Substitutions in a nanobody designed against a DUF4274 domain-containing protein

Target, a DUF4274 domain-containing protein from Planctomycetia (possibly one domain of it): MAISKKRQQEIIDLATPGVPPGTPEELWNDDAALTPLIRAADRKRNSWLASQTNPKELHLFAQNWHWDGGGGKPLQKLIANSHCDAGTMLHIFWYGCAEDYYFQYNTVKEIDWEHDREIFRLLRQIERKIVSADYATANIYFDPTPFVSMRDGRDEFARQIPELMYRPIGRKPRKK

Starting nanobody: EVQLVESGGGLVQAGGSLRLSCVASGIYVSIKLLAWYRQPPGNERDWVATILRRRTRYADSVKGRFTVSRDNAKNTLYLQMNSLEPEDTATYYCWDNDNNIWGQGTLVTVSS

The predicted pose of the binder on its target:
Amino acid sequence: MAISKKRQQEIIDLATPGVPPGTPEELWNDDAALTPLIRAADRKRNSWLASQTNPKELHLFAQNWHWDGGGGKPLQKLIANSHCDAGTMLHIFWYGCAEDYYFQYNTVKEIDWEHDREIFRLLRQIERKIVSADYATANIYFDPTPFVSMRDGRDEFARQIPELMYRPIGRKPRKK
Amino acid sequence: EVQLVESGGGLVQAGGSLRLSCVASGIYVSIKLLAWYRQPPGNERDWVATILRRRTRYADSVKGRFTVSRDNAKNTLYLQMNSLEPEDTATYYCWDNDNNIWGQGTLVTVSS
Repeated sequence: MAISKKRQQEIIDLATPGVPPGTPEELWNDDAALTPLIRAADRKRNSWLASQTNPKELHLFAQNWHWDGGGGKPLQKLIANSHCDAGTMLHIFWYGCAEDYYFQYNTVKEIDWEHDREIFRLLRQIERKIVSADYATANIYFDPTPFVSMRDGRDEFARQIPELMYRPIGRKPRKK
Repeated sequence: EVQLVESGGGLVQAGGSLRLSCVASGIYVSIKLLAWYRQPPGNERDWVATILRRRTRYADSVKGRFTVSRDNAKNTLYLQMNSLEPEDTATYYCWDNDNNIWGQGTLVTVSS
């Protein structure tokens, strides 16, 4: 059941946007040579996200996603995969800084930067999926508690986070 | 094989400053929720500060005095502690949420 170290590294590499790992150093400043390599890496990532069937591998991808470089669109593909666990969805919601977005914005129309619009759309889609139980499994543990810092000011949020999103999901590991 | 190693603790007089470091291996500090906790002598661990991406949060007792930051190139988390008070005396730990891994801690003693 454990993901091998080699496989873990392959997934971490897939979750790394930009210049692909192992690209020769002489190319690092050559935009013309890099553009097709980056596009090929993006296609490989998207194909993997669409075809992956192991919830734990999807979760490892989410845990290693580079938000600022990669944006929200690959994670939209991840949560659309029927094998994406609800624990992974809740992980993405909170690692996506949901409090910051919901505090500032009620609708995507209020957001100027496309990067932030992509993330807000992703967070809203996760919210809908969790609230409507649109997932096959909820076995991967995630506890939002360490991420919650603005709950006392909920009346000041432009958009309320549903109470269900604050609750732990999945099967708690047996470790201290 | 995730490891967190704290350093930079020591003895400091009240009103002084100290910077703690937490060197990570097996994870990237740039993408994880990481936190500082402290355990005063004879007491439970108390939350101090959290960093996730560009967002930072602080316990009320340290707001305005402590700053969490990171250096992605060195894969290191920092805690800058200013205007130290005797009540800040504790063993300070860094923590990785995803792996539930703690460092071994670094002792800070603030004398009056």

The site was largely helical. It included a hydrophobic patch formed by target Y95, F142, P146 and F147, a stretch from Q63 to W67, and the acidic residues D68 and D100. All structures and binding effects here were computed rather than measured, and could be mistaken. Numbering is sequential along each chain and follows no antibody scheme. Every substitution was made in the binder, on the best design so far.

Trial 1 made T50N in CDR2, where the threonine had no consistent contact with the target. The substitution appeared to raise predicted affinity. The asparagine just reached target P146, while binder R55 lost its salt bridges to target E99 and D100. A slightly longer polar side chain may have suited the edge of the patch, though so light a contact hardly explained the gain. T50N was carried forward.

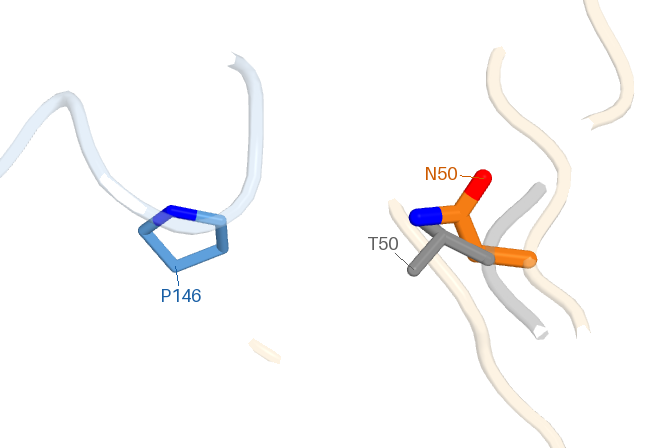
T50N beside target P146, with the old side chain in gray, the new one in orange and the target in blue. These views use one predicted model apiece and draw its polar contacts as dashes; the description keeps to bonds found in a majority of the models.

Trial 2 made W95I in CDR3, replacing a tryptophan that rested against target P146. The computed verdict was that binding worsened. Isoleucine made no lasting contact, and binder N97 came away from target F147. Proline rings sit well against aromatic faces, and the smaller side chain probably could not span the gap. W95 stayed.

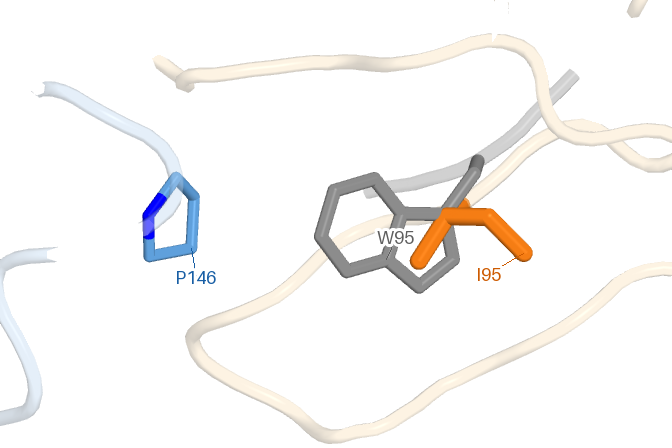
W95I with target P146.

Trial 3 made D98Y in CDR3, where the aspartate lay against target Q63 and hydrogen-bonded to it. This variant was predicted to be a much weaker binder than the best design so far. It could not be placed reliably on the target, so its contacts were unknown. The ring may have been too bulky, or the carboxylate may have been needed. D98 was kept.

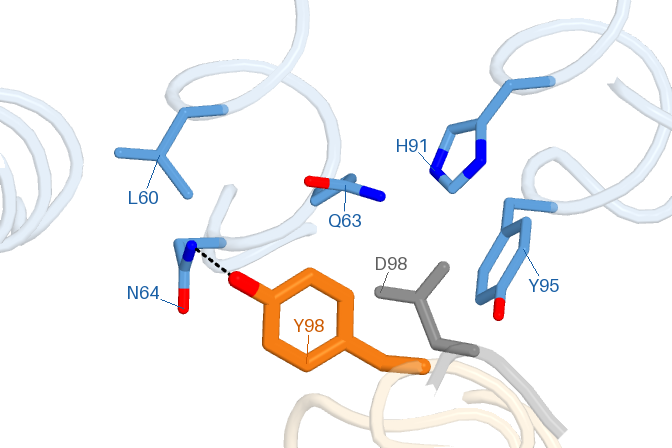
D98Y near target Q63, N64, H91 and Y95.

Trial 4 made L33W in CDR1, where the leucine was nestled against target Y95, P146 and F147. In this mutant, predicted binding was diminished. Tryptophan met the same residues, but the hydrogen bonds and salt bridges of binder R55 and R57 rearranged. Its double ring may have been too large to fit without shifting CDR2. The substitution was dropped.

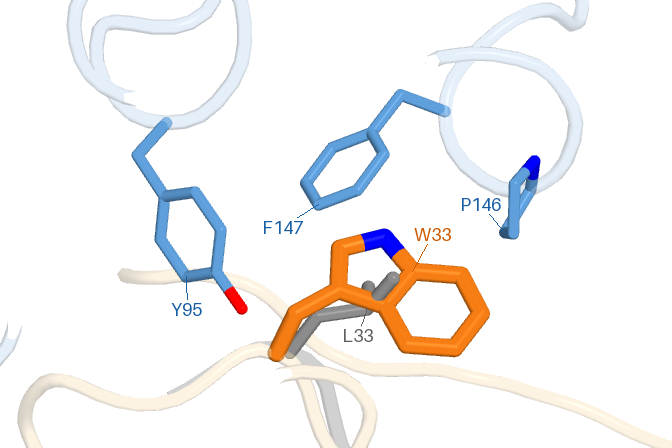
L33W with target Y95, P146 and F147.

Trial 5 made K32I in CDR1, removing a lysine that hydrogen-bonded to the backbone of target Q63. Modelled affinity came out far lower, and no dependable binding arrangement emerged. An isoleucine side chain cannot donate a hydrogen bond, and its branching might also have disturbed the loop. K32 remained.

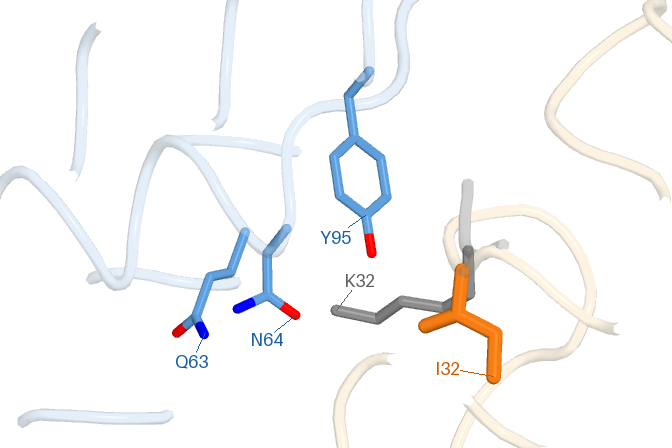
K32I near target Q63, N64 and Y95.

Trial 6 made N99R in CDR3, where the asparagine only grazed K176 at the end of the target chain. Binding was predicted to worsen sharply, and the nanobody's placement became uncertain. So marginal a contact did not explain this, although the added positive charge or a change in loop shape could have contributed. N99 was retained.

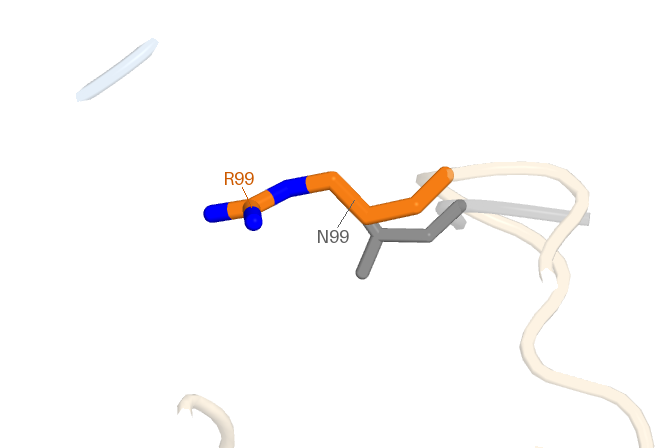
N99R, with no target residue close enough to be drawn.

Trial 7 made N97F in CDR3, where the asparagine leaned on target F147. The variant was computed to bind more weakly than the best design so far. Phenylalanine spread across target Y95, F142, P146 and F147, yet the wider contact did not pay. One possibility was that this spot needed a side chain with a polar group. N97F was discarded.

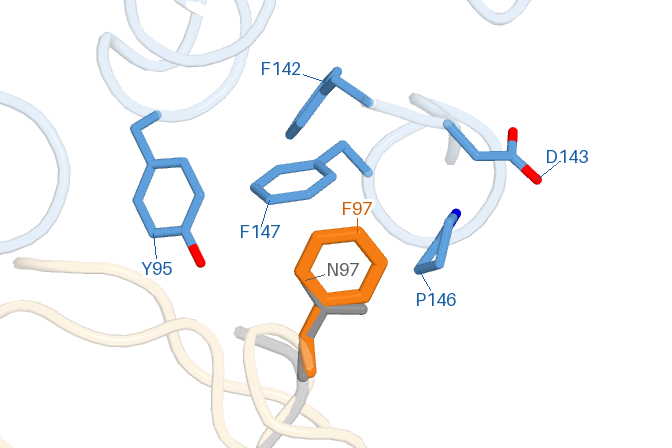
N97F among target Y95, F142, D143, P146 and F147.

Trial 8 made D98T, again replacing the aspartate that hydrogen-bonded to target Q63. Predicted binding was greatly diminished, and the complex had no well-defined arrangement. Threonine is small, so bulk alone could not account for both this result and D98Y. The charge or hydrogen-bonding geometry of aspartate seemed the likelier requirement, and D98 stayed.

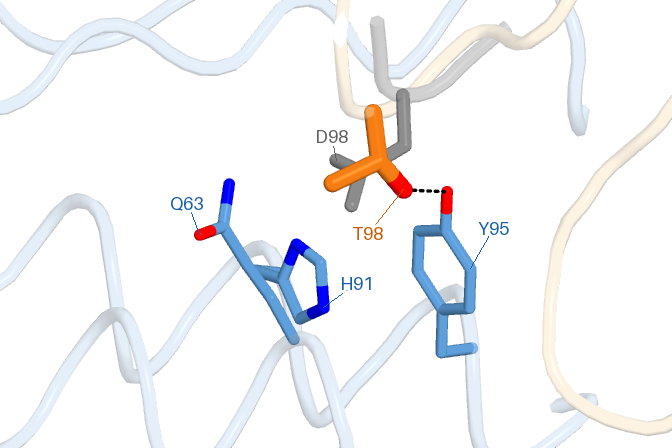
D98T near target Q63, H91 and Y95.

Trial 9 made R54L in CDR2. This arginine had paired with target D68 in the starting design, but had no stable contact in the best design so far. The substitution left predicted affinity far lower, with no trustworthy model of the complex. Lost contacts offered no explanation, but a hydrophobic side chain may have been unsuitable at this apparently exposed position. R54 was kept.

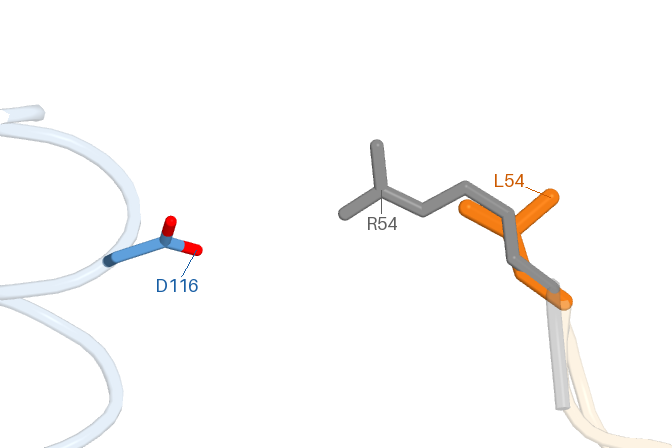
R54L near target D116.

Trial 10 made R55K in CDR2, where the arginine lay along target D100 and hydrogen-bonded to the backbone of target F147. By the prediction, binding worsened. Lysine stayed against D100 and formed a salt bridge with it, but lacked the backbone bond. Charge alone was apparently not enough, perhaps because arginine's broad guanidinium group offers more ways to engage the surface. R55 remained.

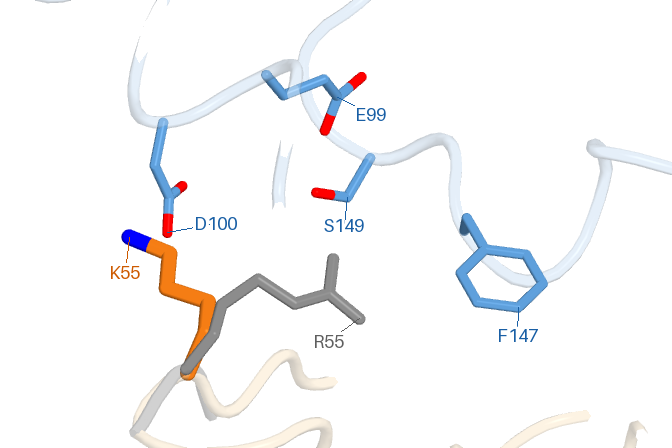
R55K with target E99, D100, F147 and S149.

Trial 11 made R53F in CDR2. The arginine lay against target W67 and C97, formed a salt bridge with D68 and hydrogen-bonded to the backbone of Y95. The variant was predicted to be far weaker than the best design so far, and could not be positioned with any certainty. Phenylalanine could supply nonpolar surface but neither polar interaction, which was the probable cause. R53 was retained.

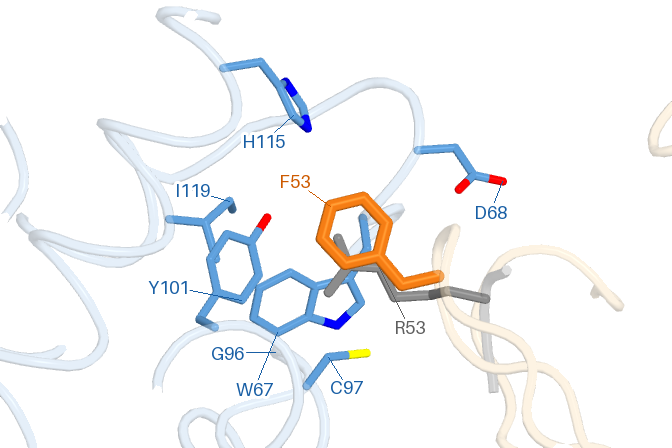
R53F near target W67, D68, G96 and C97.

Trial 12 made S30N in CDR1, where the serine had no regular contact with the target. Predicted binding was essentially preserved. The asparagine brushed target H66, suggesting that one small polar residue served about as well as another at this rim. S30N was not carried forward.

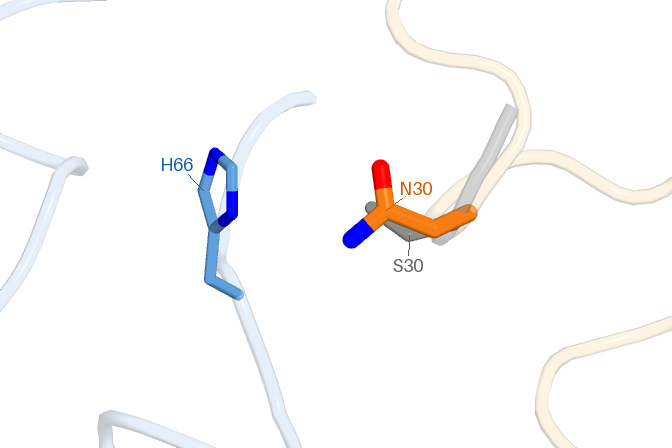
S30N beside target H66.

Trial 13 made R57D in CDR2. The arginine formed a salt bridge with target D100, and both touched and hydrogen-bonded to target S149. The charge reversal seemed to leave computed affinity about where it was. Aspartate kept a hydrogen bond to S149, and binder R55 gained a salt bridge to target E99. Either R57's own salt bridge was worth little or this rearrangement made up for it. R57 stayed.

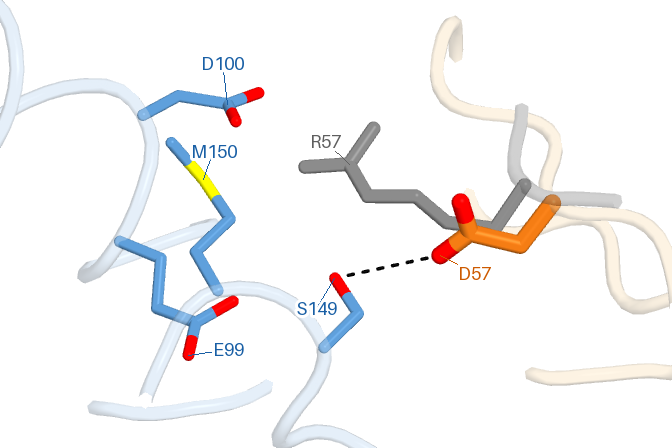
R57D with target E99, D100, S149 and M150.

Trial 14 made L33F, returning to the CDR1 leucine set against target Y95, P146 and F147. The predicted verdict was a large improvement in binding. Phenylalanine touched the same residues, probably filling the space more fully than leucine without the excess bulk of tryptophan. Binder R55 also gained contact with target C97 and a salt bridge to D100. It lost its bond to the F147 backbone, so that bond was apparently dispensable. L33F joined T50N in the best design so far.

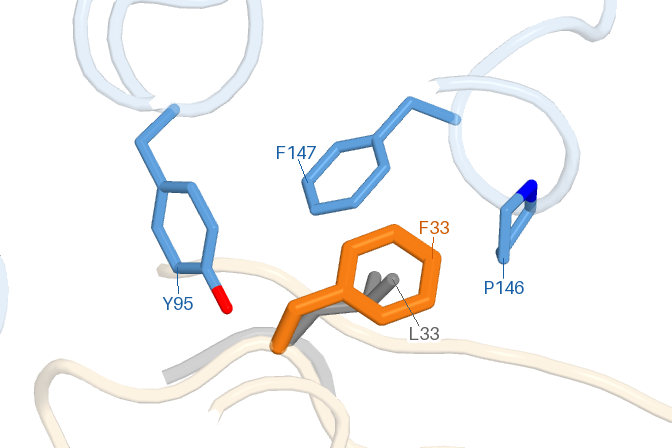
L33F with target Y95, P146 and F147.

Trial 15 made N97Y in CDR3, where the asparagine now hydrogen-bonded to target Y95 as well as touching F147. This variant was predicted to bind more strongly than the best design so far. Tyrosine covered target F142, P146 and F147 and hydrogen-bonded to the backbone of D143. Its hydroxyl plausibly supplied what phenylalanine had lacked, although N97F was tried before L33F, so the comparison was not exact. N97Y was carried forward.

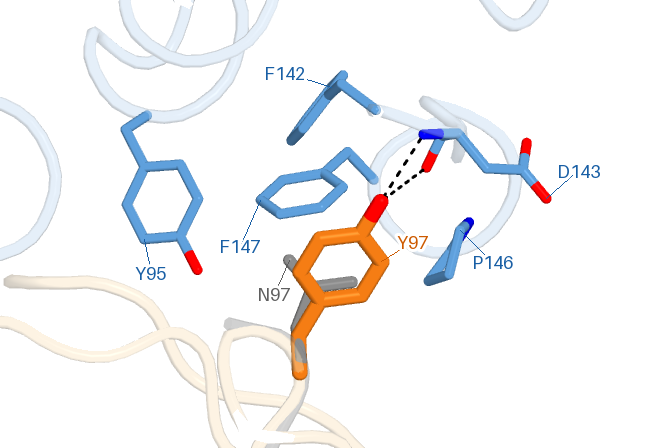
N97Y among target Y95, F142, D143, P146 and F147.

Trial 16 made F33L, restoring leucine in place of the ring that lay against target Y95, P146 and F147. In the mutant, computed binding was much diminished. Leucine still reached the same residues, so the difference probably lay in how closely it fitted them. Binder Y97 did not make up for the missing ring, and F33 was kept.

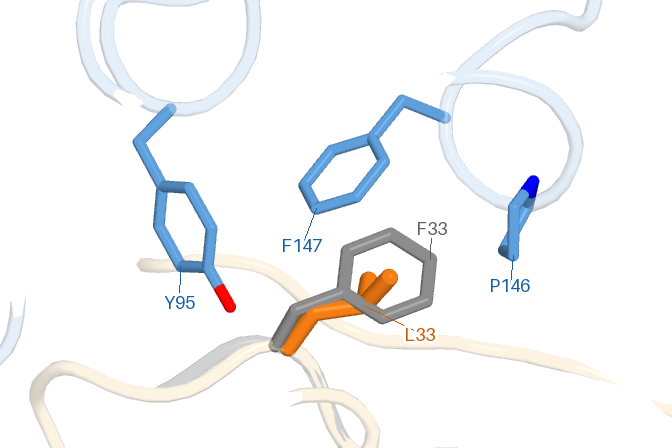
F33L with target Y95, P146 and F147.

Trial 17 made R54D in CDR2, where the arginine by now had regained its salt bridge to target D68. Predicted affinity seemed about unchanged. Aspartate made no persistent contact, while binder D98 gained a hydrogen bond to target H91. Taken with R54L, this suggested that polarity mattered more than the sign of the charge, though the two were tried in different designs. R54 stayed.

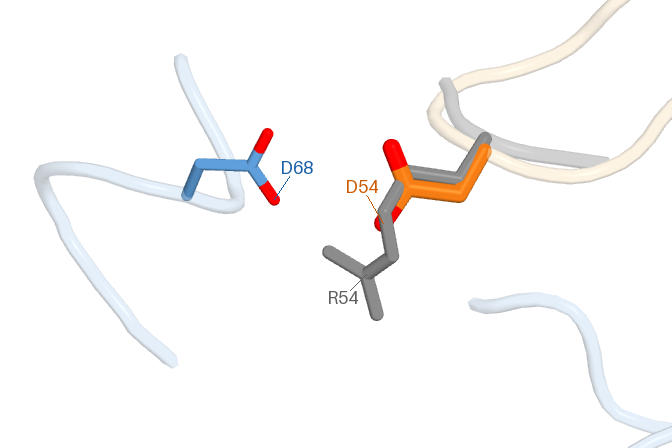
R54D near target D68.

Trial 18 made F33K, again replacing the phenylalanine seated against target Y95, P146 and F147. Binding was computed to worsen greatly, and no convincing complex was obtained. Lysine would have brought a charge into a largely nonpolar patch while removing the ring, and both were likely to be costly. F33 remained.

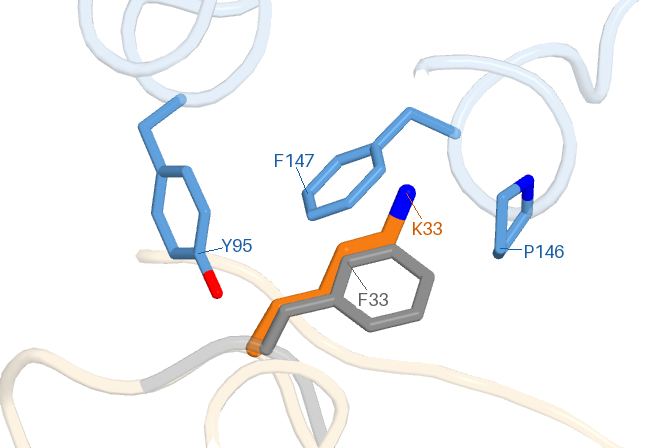
F33K near target Y95, P146 and F147.

The best design overall came from trial 15 and carried L33F, T50N and N97Y. It was predicted to bind far better than the starting nanobody, and its interface was modelled with confidence. In it, binder N50 hydrogen-bonded to the backbone of target P146.

Final nanobody: EVQLVESGGGLVQAGGSLRLSCVASGIYVSIKFLAWYRQPPGNERDWVANILRRRTRYADSVKGRFTVSRDNAKNTLYLQMNSLEPEDTATYYCWDYDNNIWGQGTLVTVSS

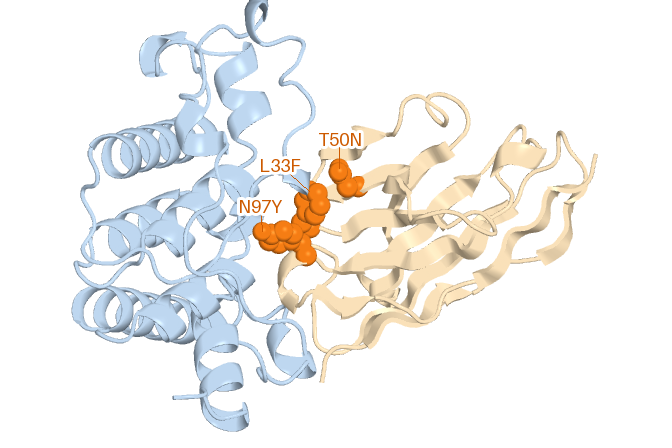
The whole final complex, with the target in pale blue, the binder in pale orange and the side chains changed from the start as orange spheres.

The predictions favored well-fitted aromatic side chains over the target's hydrophobic patch. At binder position 33, facing target Y95, P146 and F147, phenylalanine was preferred to leucine, tryptophan or lysine. Binder position 95 did better with tryptophan than isoleucine against P146, and position 97 favored tyrosine, which combined a ring with a hydrogen bond to the D143 backbone. Asparagine was preferred to threonine at position 50.

Around the patch, the predictions favored keeping specific polar partners: binder K32 and D98 near target Q63, R53 at target W67 and D68, and R55 at target D100. Binder positions 30, 54 and 57 tolerated the polar alternatives tried, including charge reversal at the last two. They argued against nonpolar replacements at binder positions 32, 53 and 54, tyrosine or threonine at 98, lysine at 55, and arginine at 99.